# Shaping a nanobody against IbaG

The target is IbaG/YrbA, an acid stress-induced BolA-like protein from Gammaproteobacteria. The binding site spans part of its β-sheet, nearby acidic residues, and the C-terminal helix and tail.

Target sequence: MSADEVKALLEQALPDTTFEVEGGGAKFSVRAIGDIFAGKRPVQRQQTIYGVLNDKIASGEIHAVTMALFTPDEWSAQEN

The binder is a 116-residue nanobody (VHH) with three binding loops, CDR1, CDR2 and CDR3.

Starting sequence: EVQLVESGGGLVQAGGSLGLSCSASGLIFSRGLDGWYRQAPGKQREFVARILGASSTKYADTVKGRFTISRDNAKNTVYLQMNSLKPEDTAVYYCSSLTMARRRYWGQGTLVTVSS

The predicted pose of the binder on its target:
């Protein structure tokens, strides 16, 4: 799969969350900012993403996904 | 080069309405955390409103119910509709975008003056 295809799946399922996806083939890196992560522990945030991608993981189209998942407040507080 | 340009500021009587817009070049609004901030004379810049994704919005308590943020992706433009304006809303209003690369951009600001 391409990074653009993974991003499209995520955006379609979670339209109020903003994504950046890098990678290709079967290995991807996902960065996301969304209110959906508020009040969730890191494992719960990851499960939200896995829930969207589970069919592609089961089919073997995705083997590895690394994730950085933030609320808008968390993202705003970070310095570059 | 990234450029954010605000427009729509001016003088308005208390109780009135004013619409601000912010056009961007060099970045795409729907791909970041976009919003409005304001700075009144002698005060620090404060958060007003932000929009994320398709329709997720947040407002400062002081403007909630009176201001509405929106975005037109086709025009790459973010808006702030300000209703029921008060003298304490007088400020320079700045549009902002915080990108997914953790880089924040600012417009040069537009002055809104609310007279009693």
């Amino acid at each position: 799969m391409s990074a653009d295809e993974v991003k499209a799946l995520l955006e379609q399922a979670l339209p109020d969350t903003t994504f950046e996806v890098e990678g290709g083939g079967a290995k991807f890196s996902v960065r996301a900012i969304g209110d959906i992560f508020a009040g969730k522990r890191p494992v719960q945030r990851q499960q939200t993403i896995y829930g969207v991608l589970n069919d592609k993981i089961a089919s073997g189209e995705i083997h590895a996904v690394t994730m950085a998942l933030f609320t808008p407040d968390e993202w705003s507080a970070q310095e570059n | 080069e990234v450029q954010l340009v605000e427009s729509g500021g001016g003088l308005v009587q208390a109780g009135g309405s004013l619409g601000l817009s912010c056009s961007a070049s060099g970045l795409i609004f729907s791909r970041g955390l976009d919003g409005w901030y304001r700075q009144a004379p002698g005060k620090q810049r404060e958060f007003v409103a932000r929009i994320l994704g398709a329709s997720s919005t947040k407002y400062a308590d002081t403007v909630k119910g009176r201001f509405t943020i929106s975005r037109d992706n086709a025009k790459n433009t973010v808006y702030l509709q300000m209703n029921s304006l008060k003298p304490e809303d007088t400020a320079v209003y700045y549009c902002s975008s915080l990108t997914m690369a953790r880089r924040r951009y600012w417009g040069q600001g537009t002055l809104v003056t609310v007279s009693s």

All structures and binding effects described here are computed predictions, not laboratory measurements. Each variant is compared with its parent, the best design so far. Mutations always belong to the binder, and numbering runs sequentially along each chain rather than following an antibody scheme.

## The charged contacts

What happens when K58R and R102Y are combined? Binder Lys58 forms a salt bridge with target Asp73. Binder Arg102 rests against target Trp75 and Gln78, hydrogen-bonds to the latter, and lies near the like charge of target Arg31.

Predicted affinity is lower, so the parent stays. Arg58 keeps the salt bridge and Tyr102 keeps the packing, but the hydrogen bond is gone. That may outweigh any relief of repulsion, although neither mutation is isolated here.

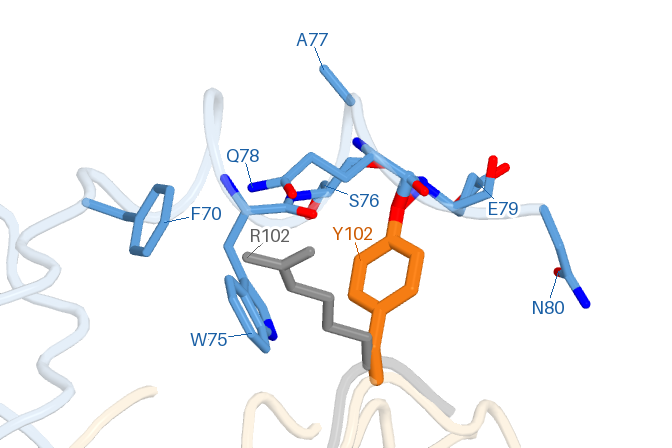
R102Y is shown beside target Trp75 and Gln78, with the old side chain gray, the new one orange and target residues blue. In every panel, a dashed line is a polar contact in that particular model; the description keeps to bonds found in a majority of the models.

How does the binder respond to R50A? Its Arg50, in CDR2, pairs with the charge of target Asp35 and lies against target Pro72.

The result is a large predicted loss, and the variant cannot be placed reliably on the target. Alanine has neither the charge nor the reach for these contacts, which suggests that Arg50 anchors the loop.

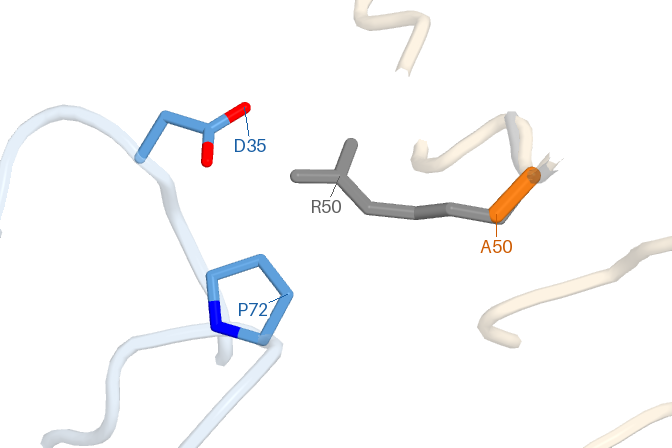
R50A is laid onto the parent's pose beside target Asp35 and Pro72.

What do G32R and R102S do together? Binder Gly32, in CDR1, only grazes target Thr18, while binder Arg102 lies along target Trp75 and Gln78.

This variant is predicted to bind far more weakly and is set aside. No dependable binding geometry emerges. Arginine may crowd the space beside the glycine or restrict the loop, but the serine could also contribute.

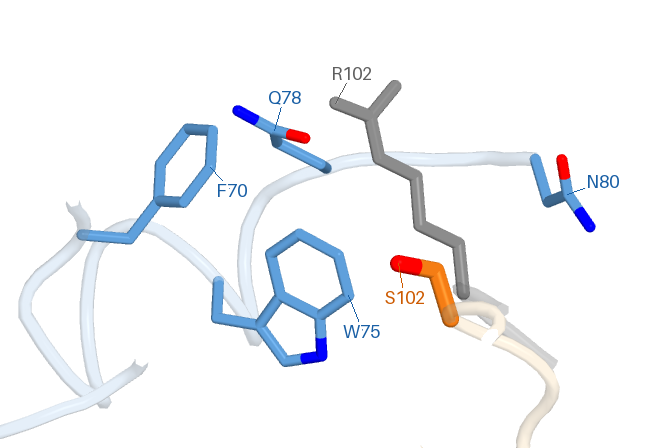
R102S is superimposed on the parent's pose near target Phe70, Trp75 and Gln78.

## CDR1 and CDR2 around target Ile33 and Pro72

Does D34N alter the picture? Binder Asp34, in CDR1, has no lasting contact with the target.

Predicted affinity is about the same, and the parent is retained. Asn34 makes no steady contact either. Elsewhere, binder Arg50 gains a salt bridge to target Asp73 and binder Arg102 is no longer near target Arg31, with no evident net benefit.

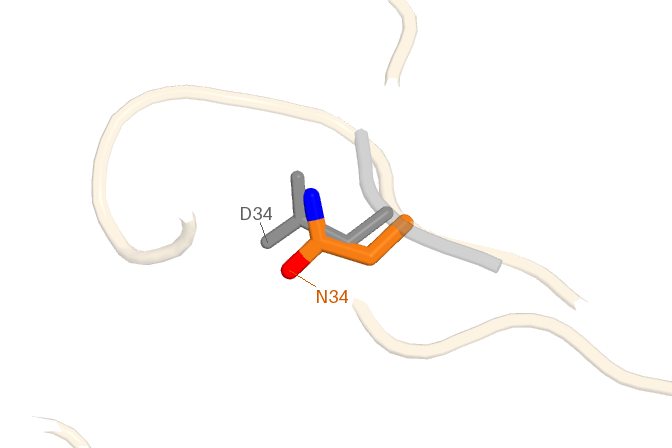
D34N is shown with no target residue close enough to draw.

What follows from pairing L33M with S56K? Binder Leu33 leans on target Pro72, and binder Ser56 touches target Asp16 while hydrogen-bonding to target Asp35.

The pair is expected to reduce affinity and is dropped. Met33 still meets the proline, and Lys56 touches both aspartates but forms no salt bridge. The serine's hydrogen bond disappears, as do those from binder Ser55 to target Asp16. A long side chain may disturb this close polar network despite its complementary charge, though L33M could share the blame.

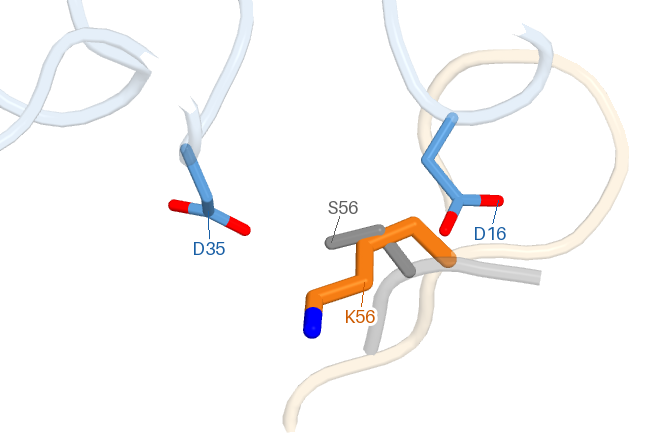
S56K appears with target Asp16 and Asp35.

How do G32S and L52Q fare? Binder Gly32 sits at the edge of target Thr18, and binder Leu52 covers target Ile33 and Gly34.

Together they are predicted to be damaging, so the parent stands. Ser32 has no steady contact, while Gln52 touches target Thr18 and Ile33, hydrogen-bonding to the former and to the backbone of the latter. Further polar contacts appear elsewhere, so the contacts alone do not explain the loss. Burying an amide may cost more than its bonds repay, or the loop may need glycine.

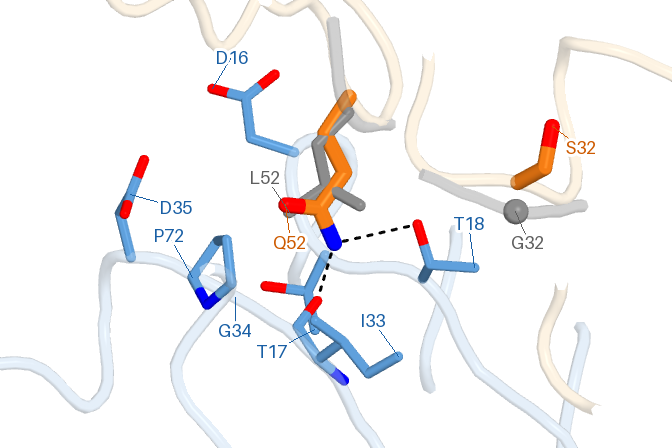
L52Q and G32S are shown near target Thr18, Ile33 and Gly34.

What is the effect of R50K? It retains the positive charge where binder Arg50 meets target Asp35 and Pro72.

Predicted affinity is far lower, with no trustworthy model of the complex. Since both alanine and lysine fall short, the position probably depends on arginine's flat, hydrogen-bonding guanidinium group as well as its charge.

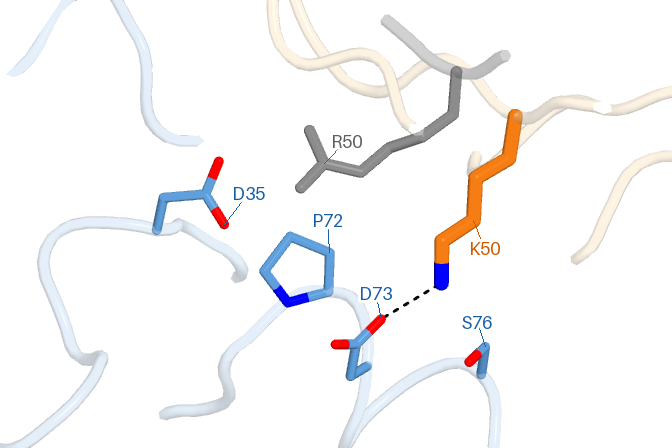
R50K is drawn with target Asp35, Pro72, Asp73 and Ser76.

What comes of L52I? It rearranges the branching of binder Leu52, the side chain over target Ile33 and Gly34.

This variant is predicted to bind more tightly and becomes the parent. Ile52 contacts target Thr18, Ile33 and Pro72. Branching nearer the backbone seems to fit this largely nonpolar patch better, without burying a polar group as glutamine would.

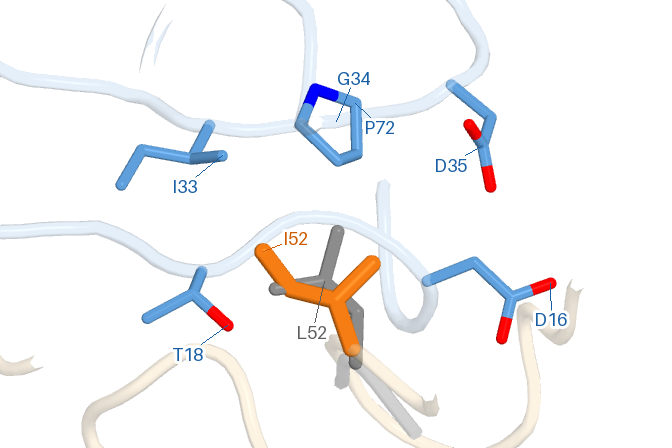
L52I appears among target Thr18, Ile33, Gly34 and Pro72.

## CDR3 on the C-terminal helix

How does CDR3 take to L98Y with R104Y? In the new parent, Leu98 lies against target Trp75, Ser76 and Glu79, and Arg104 forms a salt bridge with that glutamate.

The pair is predicted to be severely damaging, and its placement on the target is uncertain. Tyrosine cannot preserve the salt bridge, and a rigid ring may fit poorly in leucine's place. Either could account for the loss.

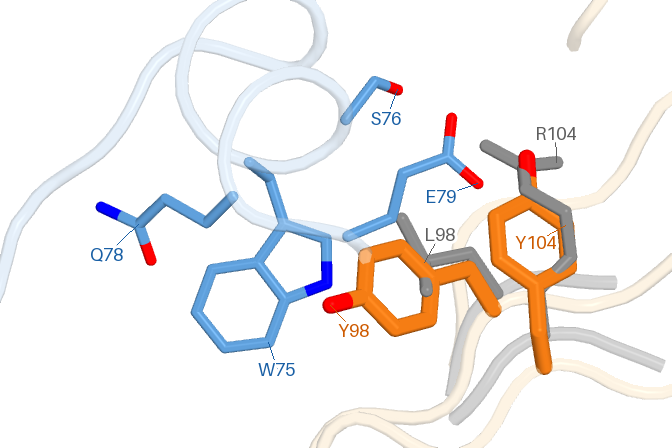
L98Y and R104Y are shown with target Trp75, Ser76, Gln78 and Glu79.

What about L98K alone? It puts a charge where binder Leu98 meets target Trp75, Ser76 and Glu79.

The answer is a predicted loss, and leucine stays. Lys98 touches target Trp75 and hydrogen-bonds to the backbone there and at Gln78. Some contacts form elsewhere, but binder Arg102 and Arg104 lose their packing against target Gln78 and Glu79, and Arg102 loses a backbone bond to target Asn80. Accommodating the lysine may loosen the loop's hold on the tail.

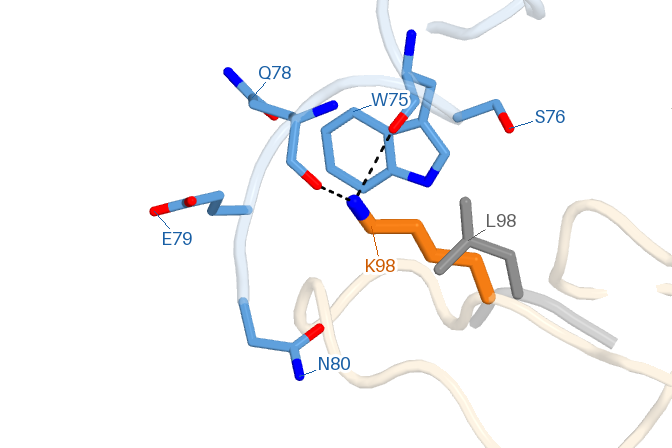
L98K is drawn beside target Trp75, Ser76, Gln78 and Glu79.

## Polar contacts across the loops

What results from S56N plus K58R? Binder Ser56 contacts target Asp16 and Asp35, and binder Lys58 pairs with target Asp73.

The combination is expected to reduce affinity sharply and yields no reliable bound structure. Both positions have appeared in earlier unfavorable pairs, so the cause is unresolved. One possibility is that the space by Asp16 and Asp35 suits only a small side chain.

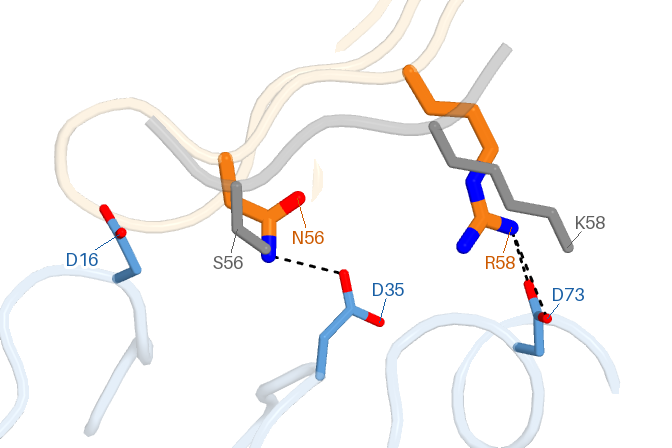
S56N and K58R appear with target Asp16, Asp35 and Asp73.

How does S56N behave alongside R102Y? Binder Ser56 hydrogen-bonds to target Asp35. In this parent, Arg102 touches target Trp75, Gln78 and Glu79 and shares a backbone hydrogen bond with target Asn80.

Predicted affinity is again much lower, and the new contacts cannot be read with confidence. S56N is common to both large losses, making it a suspect, though its partners may contribute.

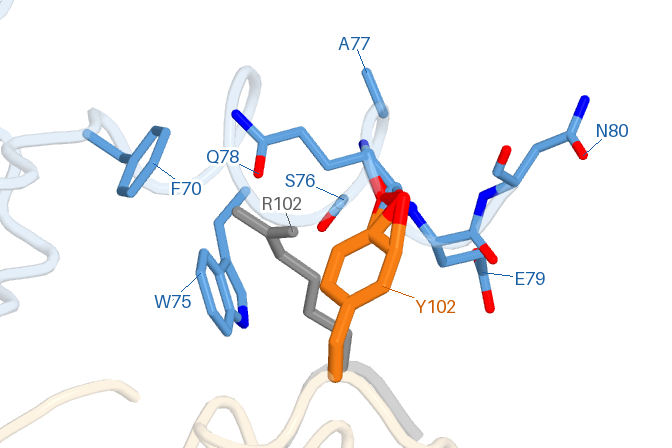
R102Y is shown near target Trp75, Gln78, Glu79 and Asn80.

What do R31N and A54L bring? Binder Arg31 sits near the like charge of target Lys7. Binder Ala54 nestles against target Pro15, with a hydrogen bond joining their backbones.

They bring a large predicted loss, leaving the parent in place. No clear binding mode is found. Leucine may be too bulky for the close backbone approach, overriding any relief of repulsion, but the effects cannot be separated.

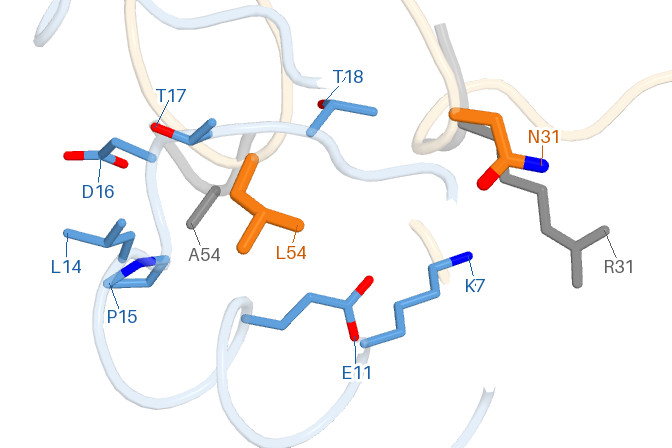
A54L and R31N are laid onto the parent's pose near target Lys7, Pro15 and Asp16.

## The target's tail and the binder's CDR1

What does R102A do? It trims the binder side chain that lies along target Trp75, Gln78 and Glu79 and hydrogen-bonds to Gln78.

Predicted affinity is higher, and the mutation is carried forward. Ala102 still touches Trp75 and Gln78 and keeps the backbone bond to target Asn80, while binder Ile52 loses contact with target Pro72. These contacts do not explain the gain. Perhaps alanine supplies the useful packing without the cost of immobilizing a long, charged chain.

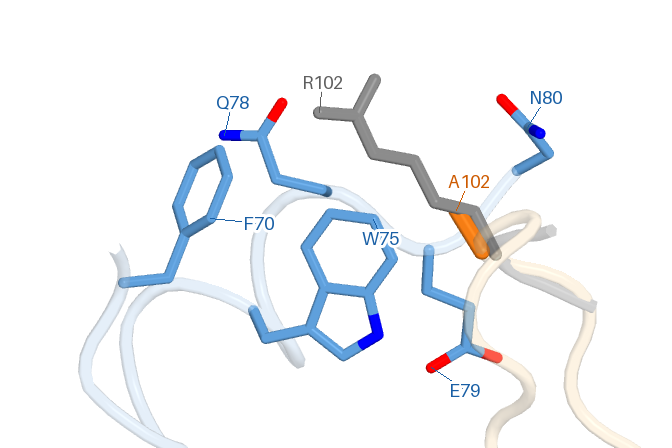
R102A is drawn with target Trp75, Gln78, Glu79 and Asn80.

Where do F29L and A101S lead? Binder Phe29 has no persistent target contact, and binder Ala101 hydrogen-bonds through its backbone to target Asn80.

The pair is predicted to be advantageous and joins the parent. Leu29 likewise lacks a steady contact, and Ser101 keeps the same bond. An effect on loop shape is plausible, but neither mutation can be credited alone.

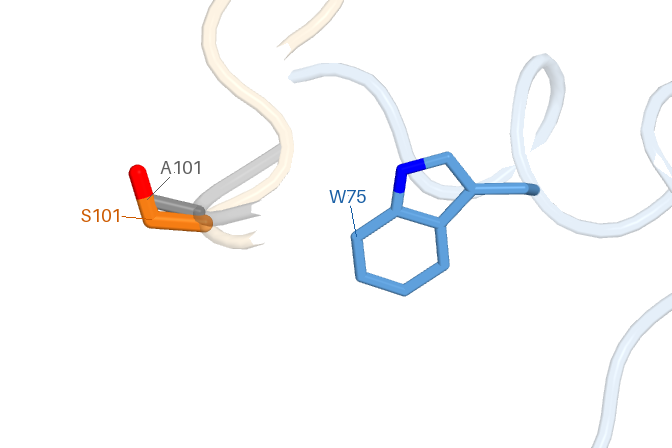
A101S is shown near target Trp75.

How does D34N act in this background? Binder Asp34 still makes no steady contact with the target.

The mutation is predicted to be tolerated, with essentially no change, and is not adopted. Asn34 also finds no stable partner on the target, suggesting that this charge matters little.

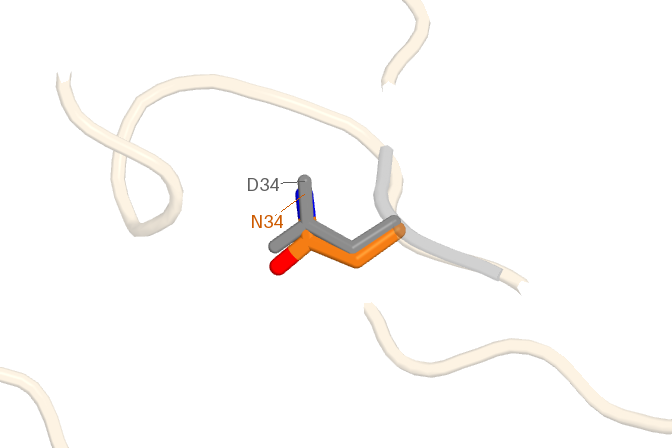
D34N appears without any target residue in drawing range.

## The whole interface

The best design carries F29L, L52I, A101S and R102A, and its predicted affinity is far higher than that of the start.

Final sequence: EVQLVESGGGLVQAGGSLGLSCSASGLILSRGLDGWYRQAPGKQREFVARIIGASSTKYADTVKGRFTISRDNAKNTVYLQMNSLKPEDTAVYYCSSLTMSARRYWGQGTLVTVSS

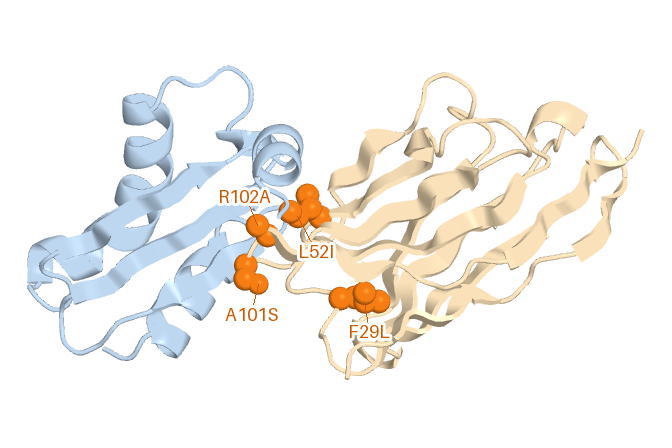
The final complex shows the target in pale blue and the binder in pale orange, with side chains that differ from the start as orange spheres.

In CDR2, the predictions favor arginine at binder position 50 against target Asp35, and isoleucine at 52 over target Thr18 and Ile33. They also support keeping the binder's small Ala54, Ser55 and Ser56 beside target Pro15, Asp16 and Asp35, and its Lys58 opposite target Asp73, although that evidence comes from paired mutations.

In CDR3, they favor leucine at 98 and alanine at 102 against target Trp75, with binder Arg104 paired to target Glu79 and backbone bonds securing the tail. Binder Met100 spans the target's strands but is never varied, so its importance rests on contacts alone.

The predictions argue against replacing binder Arg50, even with lysine, and against lysine at 98. Less certainly, they discourage a polar residue at 52 and added bulk at 32, 54 or 56. Overall, they favor preserved salt bridges and compact, well-fitted side chains over extra hydrogen bonds.